# Mutating a minibinder against a bacterial response regulator

The target is a bacterial response regulator: MLIVDDNADAAEMMAMLLSSYGHQVQTAGDAESTLRIANEFVPDVILLDIGLLGTDGHTVARILRRDPRFLGTILIALTGYGSARDRERSLESGFDHHVVKPAQIDQLLALIGTPDE

The starting design is a 70-residue minibinder: SREERLAKLERNAELLRRQVNKFKDLIRRGAPIEEIERQAREVIYAANLYKQFIEFVYPAIAEEELERNQ

The two are predicted to dock like this:
Amino acid sequence: MLIVDDNADAAEMMAMLLSSYGHQVQTAGDAESTLRIANEFVPDVILLDIGLLGTDGHTVARILRRDPRFLGTILIALTGYGSARDRERSLESGFDHHVVKPAQIDQLLALIGTPDE
Amino acid sequence: SREERLAKLERNAELLRRQVNKFKDLIRRGAPIEEIERQAREVIYAANLYKQFIEFVYPAIAEEELERNQ
């Protein structure tokens, strides 16, 4: 799975938490590295913190959804904004889920599913 | 291993401290209130990740201790 957050420290903390549950986790800090890493490994899940990206996280989601390789990829938006308008924008951009920070790890794991055995 | 988990815990504490330091720097410089508020949310987010890491790591350690005693 891939975690996208321009706050590299927070991305590393989330990666350590998720890897403790058995996920293989990579991080990206911007749109270019997100697309590059996604092309290399075609992640099954991408968790995007859309509030702080230098490029709008919604733009990244739209790009990924136009590429058929990622049709099966679960896109999760992490945001500090939980309004109905923010949720609608996330769905319009192609996110499967919209999660308001701070997300509980058990909530995220339910959306991600169990890692392959 | 226990040592790998302790190293991860130490790294998590360091990363949280870096977020606190950024917050302090913004306050000292008199940054716009919007920047201060945004960084406050980053500190809270990092603190919550740290809390969840502790909650996860402690049960795993206890589970290993139970297995060793069987």

All structures here are computed, and each verdict on binding is a prediction drawn from the modelled interface, not a measurement.

## The far end of helix 2 and the target's Met16

The first variant pairs Asn48→Ser with Phe56→Gln, both on the binder's helix 2, and is predicted to bind better. Ser48 still rests against the target's Pro102. Phe56 lay against the target's Ser20 and Tyr21, and glutamine's amide now hydrogen-bonds to Tyr21 and the Ser20 backbone. Those bonds may help, though the credit could belong to either mutation. This becomes the current lead.

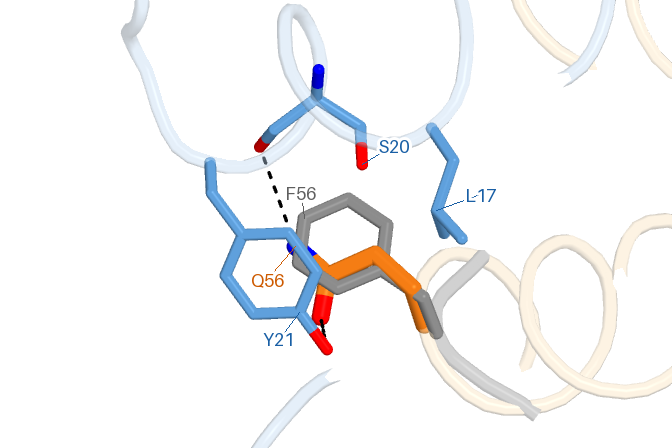
Phe56→Gln beside Leu17, Ser20 and Tyr21, with the old side chain gray, the new one orange and target residues blue. Only one of the repeated predictions is pictured each time, with dashes for its possible hydrogen bonds; the description keeps to bonds found in a majority of the models.

Lys8→Gly, on helix 1, leaves predicted binding about the same. Most of the contact with the target's Met16 goes, while the binder's Asn12 picks up one with the target's Met13. The lysine seems dispensable, but the current lead stays.

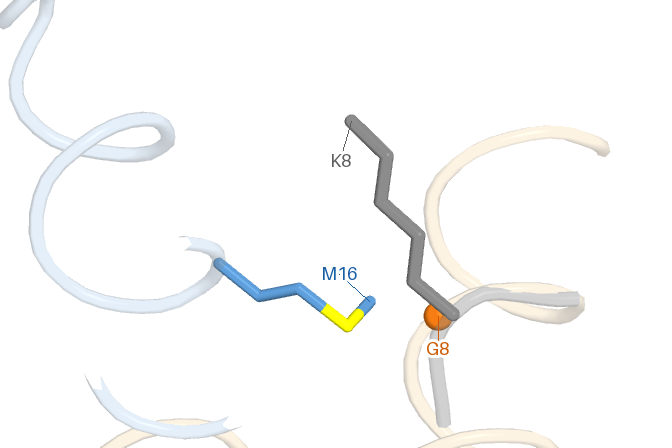
Lys8→Gly next to the target's Met16.

With Pro59→Arg, the design is predicted to bind better. Proline had no steady contact, whereas the long arginine reaches the target's Tyr21 and hydrogen-bonds to it. Replacing a proline may also suit helix 2. Arg59 joins the current lead.

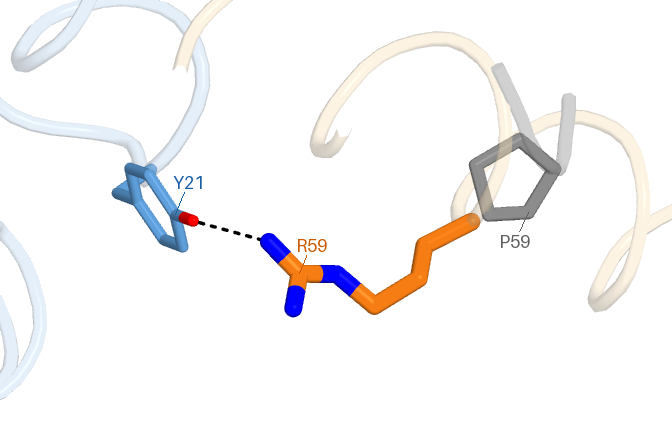
Pro59→Arg near the target's Tyr21.

Arg11→Gln together with Ala46→Asp is predicted to bind far worse, and no reliable binding arrangement emerges. Arg11 had formed a salt bridge with the target's Glu12 and leaned on Met16, while Ala46 sat against the target's Met13. Losing an ion pair and placing a charge beside methionine could each be costly.

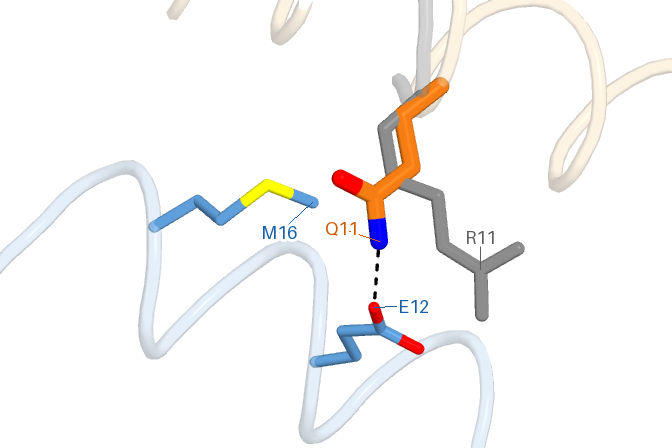
Arg11→Gln with the target's Glu12 and Met16.

Combining Arg17→Glu and Gln56→Tyr makes little difference to predicted binding, so neither is kept. The binder's position 17 has no steady target contact with either charge. Tyr56 retains the contacts with the target's Ser20 and Tyr21 but loses the hydrogen bond to Tyr21, suggesting that this bond is optional.

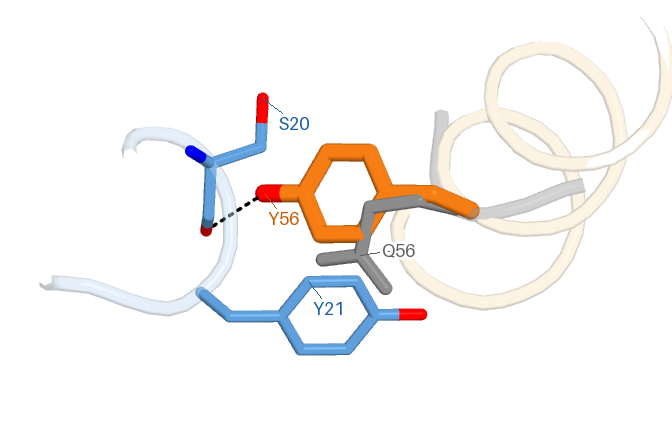
Gln56→Tyr beside the target's Ser20 and Tyr21.

## Around the target's Asp9 and Asn7

Leu15→Val is expected to bind far worse. On helix 1, the leucine fits against the target's Asp9, Glu12 and Met13, and the shorter valine no longer reaches Glu12. Valine also branches close to the backbone, which helices tolerate less well, so both reach and shape may matter.

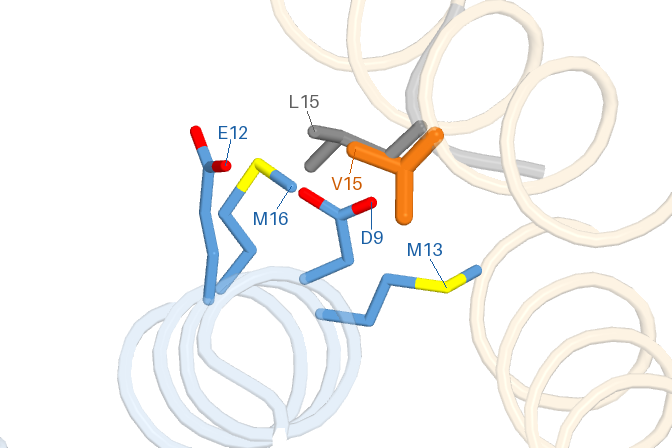
Leu15→Val among the target's Asp9, Glu12, Met13 and Met16.

For Leu15→Lys with Glu42→Asp, the prediction is worse binding. Lysine keeps leucine's neighbours, reaches the target's Met16 and forms salt bridges with Asp9 and Glu12. On helix 2, the shorter Asp42 loses glutamate's hydrogen bond to the target's Asn7. Partly burying a charge at 15 may cost more than the bridges return, though the two mutations cannot be separated.

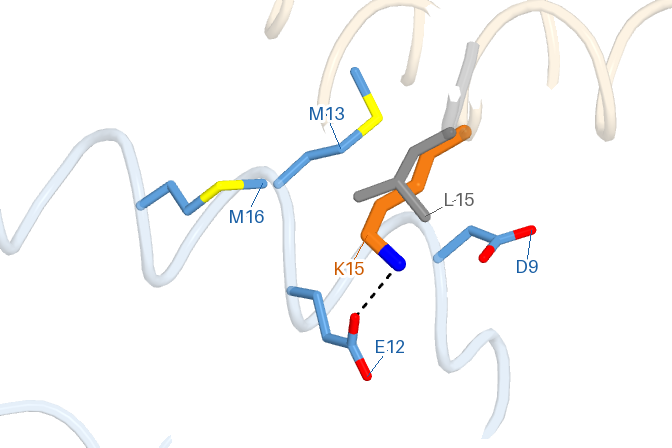
Leu15→Lys with the target's Asp9, Glu12, Met13 and Met16.

Arg41→Leu is predicted to bind about as well as the current lead and is not adopted. This helix 2 arginine only grazes the target's Tyr81, and leucine makes no lasting contact, so little appears to be at stake.

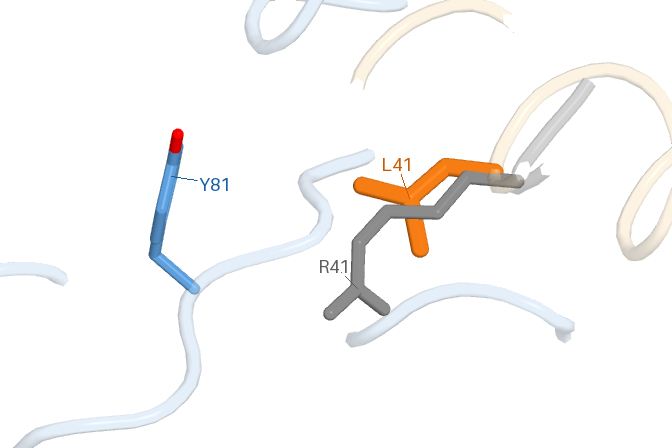
Arg41→Leu near the target's Tyr81.

Predicted binding also holds steady with Lys8→Met and Glu42→Thr, leaving the current lead in place. Methionine takes over lysine's contact with the target's Met16, and threonine gives up the hydrogen bond to the target's Asn7. That bond therefore looks expendable, which casts more suspicion on Lys15 in the earlier pair.

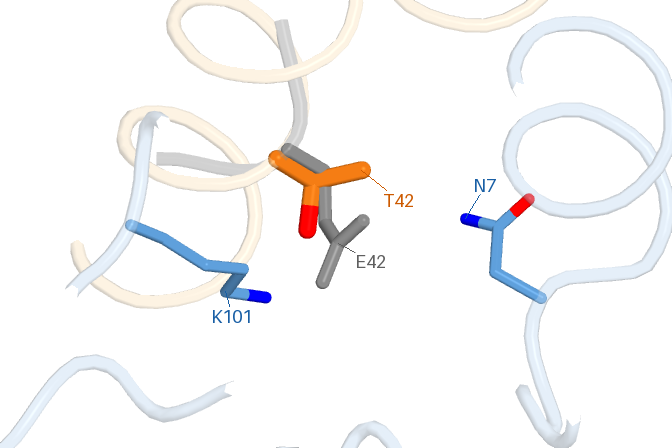
Glu42→Thr with the target's Asn7 and Lys101.

## The target's loops and Met13

The variant carrying Gln19→Pro and Ser48→Asp is predicted to bind far worse. Gln19's hydrogen bonds to the target's Asn7 and Asp9 vanish, and proline probably distorts helix 1. Asp48 still meets the target's Pro102, but the binder's Tyr45 loses Met14 and Pro102, and Ala46 loses Met13. Proline is the likelier cause, although the new charge may contribute.

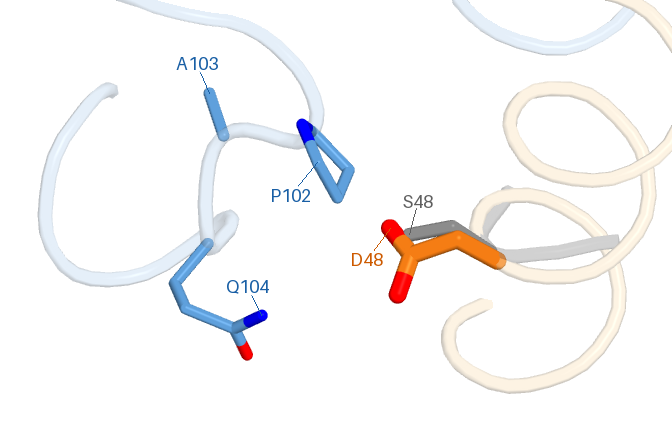
Ser48→Asp beside the target's Pro102, Ala103 and Gln104.

Tyr50→Pro gives far worse predicted binding, with no dependable placement on the target. The tyrosine only brushed the target's Met13, so lost contact explains little. Proline cannot donate a backbone hydrogen bond, and it likely disrupts helix 2 amid the interface residues Leu49, Gln52 and Phe53.

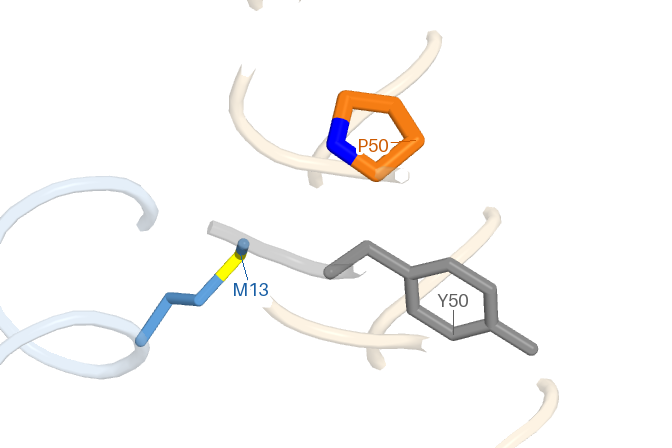
Tyr50→Pro near the target's Met13.

## Helix 1 along the target's Glu12 and Met16

Lys8→Gly returns alongside Ile36→Val, and predicted binding is essentially unchanged. Glycine again gives up most contact with the target's Met16, and position 36 on helix 2 has no steady target contact in either form. A new hydrogen bond from the binder's Arg41 to the target's Tyr81 brings no evident gain. Neither mutation is kept.

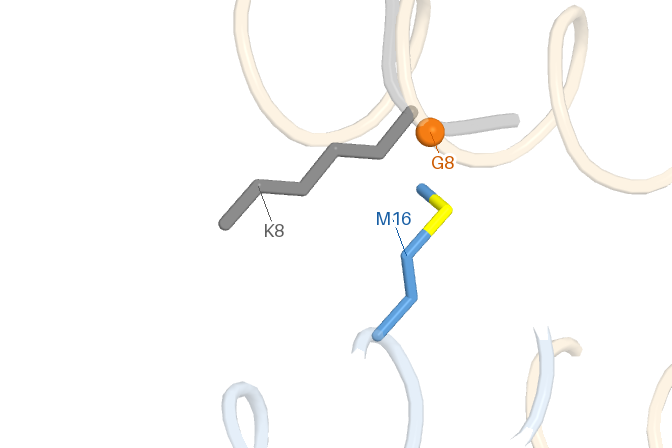
Lys8→Gly beside the target's Met16.

On its own, Arg11→Tyr is predicted to bind far worse, and the complex can no longer be modelled with confidence. Tyrosine cannot replace the salt bridge to the target's Glu12, and its rigid ring may fit poorly where arginine lay along Met16. This single mutation shows that the prediction is sensitive to position 11.

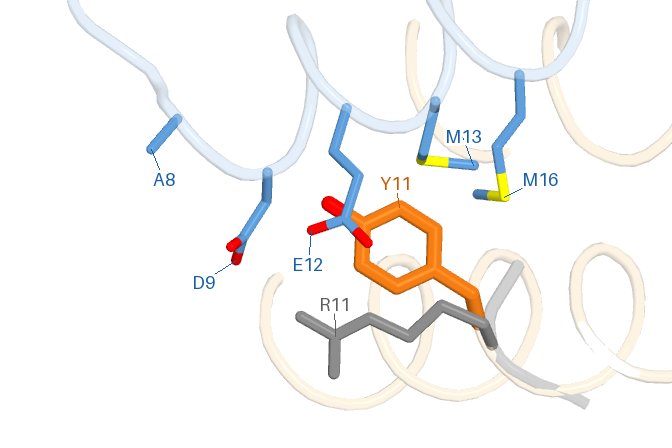
Arg11→Tyr, laid onto the earlier design's pose, with the target's Ala8, Asp9, Glu12, Met13 and Met16.

The model has Asn12→Trp binding far worse. Asparagine only skimmed the target's Met13 and Met16, while tryptophan presses against both and Leu17 too. Meanwhile the binder's Gln52 loses Leu17 and its Phe53 loses Met16. The bulky ring seems to make its contacts by crowding out those of helix 2.

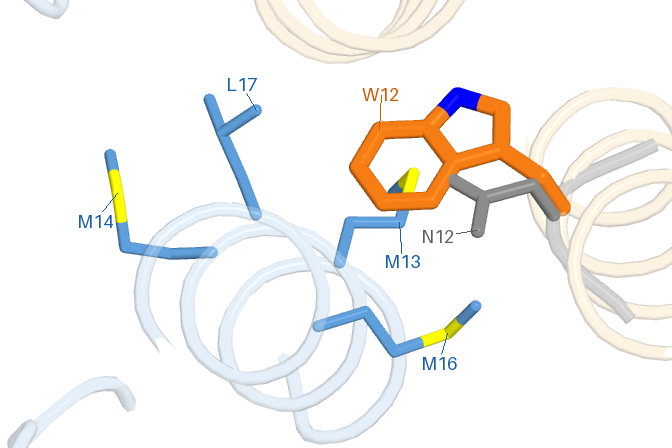
Asn12→Trp among the target's Met13, Met14, Met16 and Leu17.

Lys8→Leu plus Arg11→Ile is predicted to bind worse. Both new side chains touch the target's Met16, but the salt bridge to its Glu12 is gone. Position 8 has tolerated other changes, and every variant lacking Arg11 has fallen behind, so the missing arginine is the probable cause.

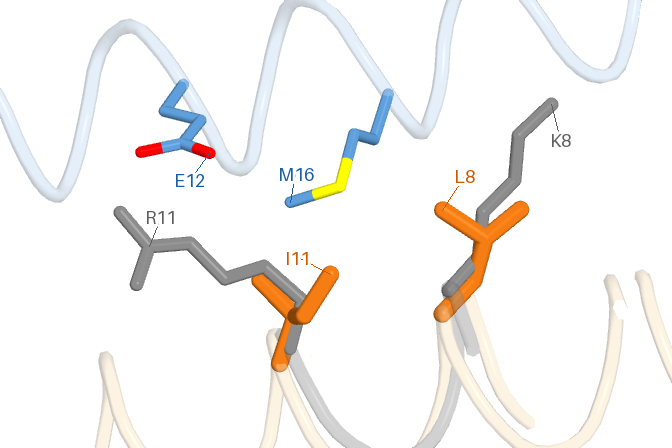
Arg11→Ile and Lys8→Leu with the target's Glu12 and Met16.

Binding is expected to be worse with Asn12→Val and Arg18→Val. Val12 settles against the target's Met16, but Val18 cannot keep arginine's salt bridge to the target's Asp9. The binder's Lys22 pairs with Asp9 instead, apparently without making up the difference. Two valines may also weaken helix 1.

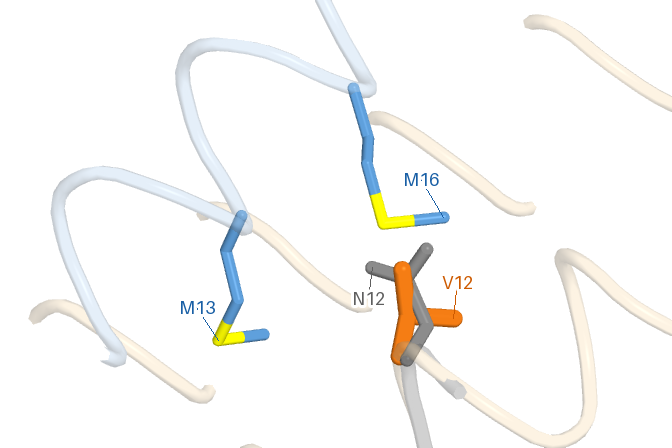
Asn12→Val beside the target's Met13 and Met16.

## Helix 2 facing the target's Lys101 and Tyr21

Tyr45→Asn with Gln56→Phe is predicted to bind better, and it becomes the current lead. Tyr45 lay against the target's Ala10, Met14, Lys101 and Pro102, whereas asparagine makes only light contacts in this area. Phe56, the starting residue, covers the target's Ser20 and Tyr21 without glutamine's hydrogen bonds, and the binder's Gln52 regains contact with the target's Gln104. The contacts do not readily explain the gain. A smaller residue at 45 may let the helix sit more comfortably, but neither mutation is tested alone.

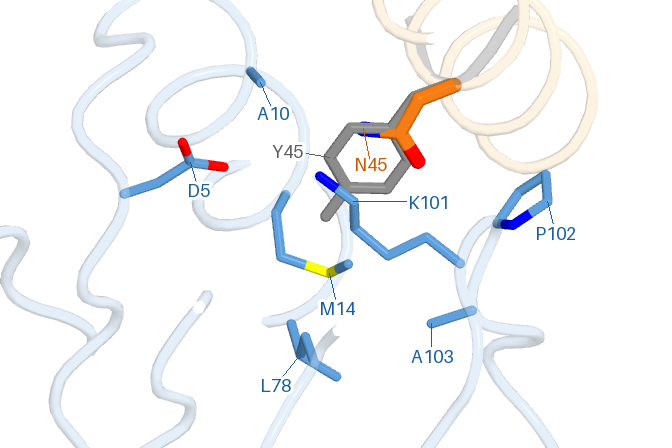
Tyr45→Asn with the target's Asp5, Ala10, Met14, Leu78, Lys101, Pro102 and Ala103.

## What this target wants

The best design overall carries Tyr45→Asn, Asn48→Ser and Pro59→Arg, with position 56 back at phenylalanine. It is predicted to bind far better than the start, through a confidently modelled interface.

Its sequence is: SREERLAKLERNAELLRRQVNKFKDLIRRGAPIEEIERQAREVINAASLYKQFIEFVYRAIAEEELERNQ

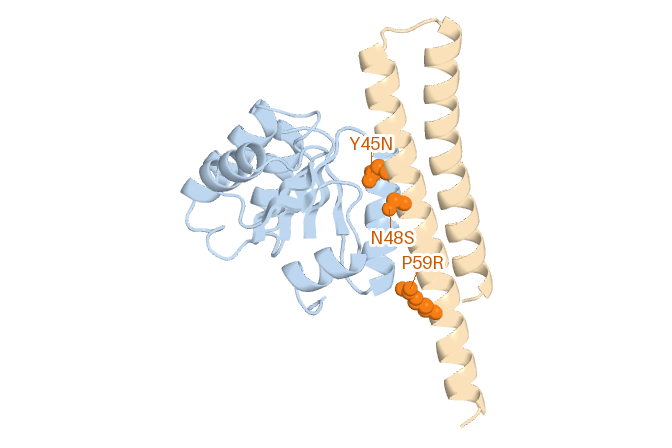
The final complex, with the target pale blue, the binder pale orange and side chains that differ from the start as orange spheres.

On helix 1, the predictions favor long, positive side chains facing the target's acids: Arg11 for Glu12 and, less certainly, Arg18 for Asp9. Between them they favor leucine at 15, against the target's Met13. Gln19 supplies hydrogen bonds to the target's Asn7 and Asp9, and position 12 seems best kept modest in size.

On helix 2, the nonpolar Ala46, Leu49 and Phe53 cover the target's Met13, Met14 and Leu17, while Gln52 hydrogen-bonds to the backbone of the target's Ala103 and Ile105. These four are retained throughout the leads, though none is tested alone. Smaller polar residues at 45 and 48 accompany predicted gains, and position 56 accepts glutamine or an aromatic ring. Arginine is favored over proline at 59, although its bond to the target's Tyr21 is not a steady feature of the final model. Positions 8, 17, 36, 41 and 42 appear tolerant.

The predictions argue against prolines within the binding helices, removing Arg11, shortening Leu15 and wedging a large ring in at 12. Charges at 15 and 46 are also suspect. On this surface, extra contacts alone are a poor guide to better predicted binding.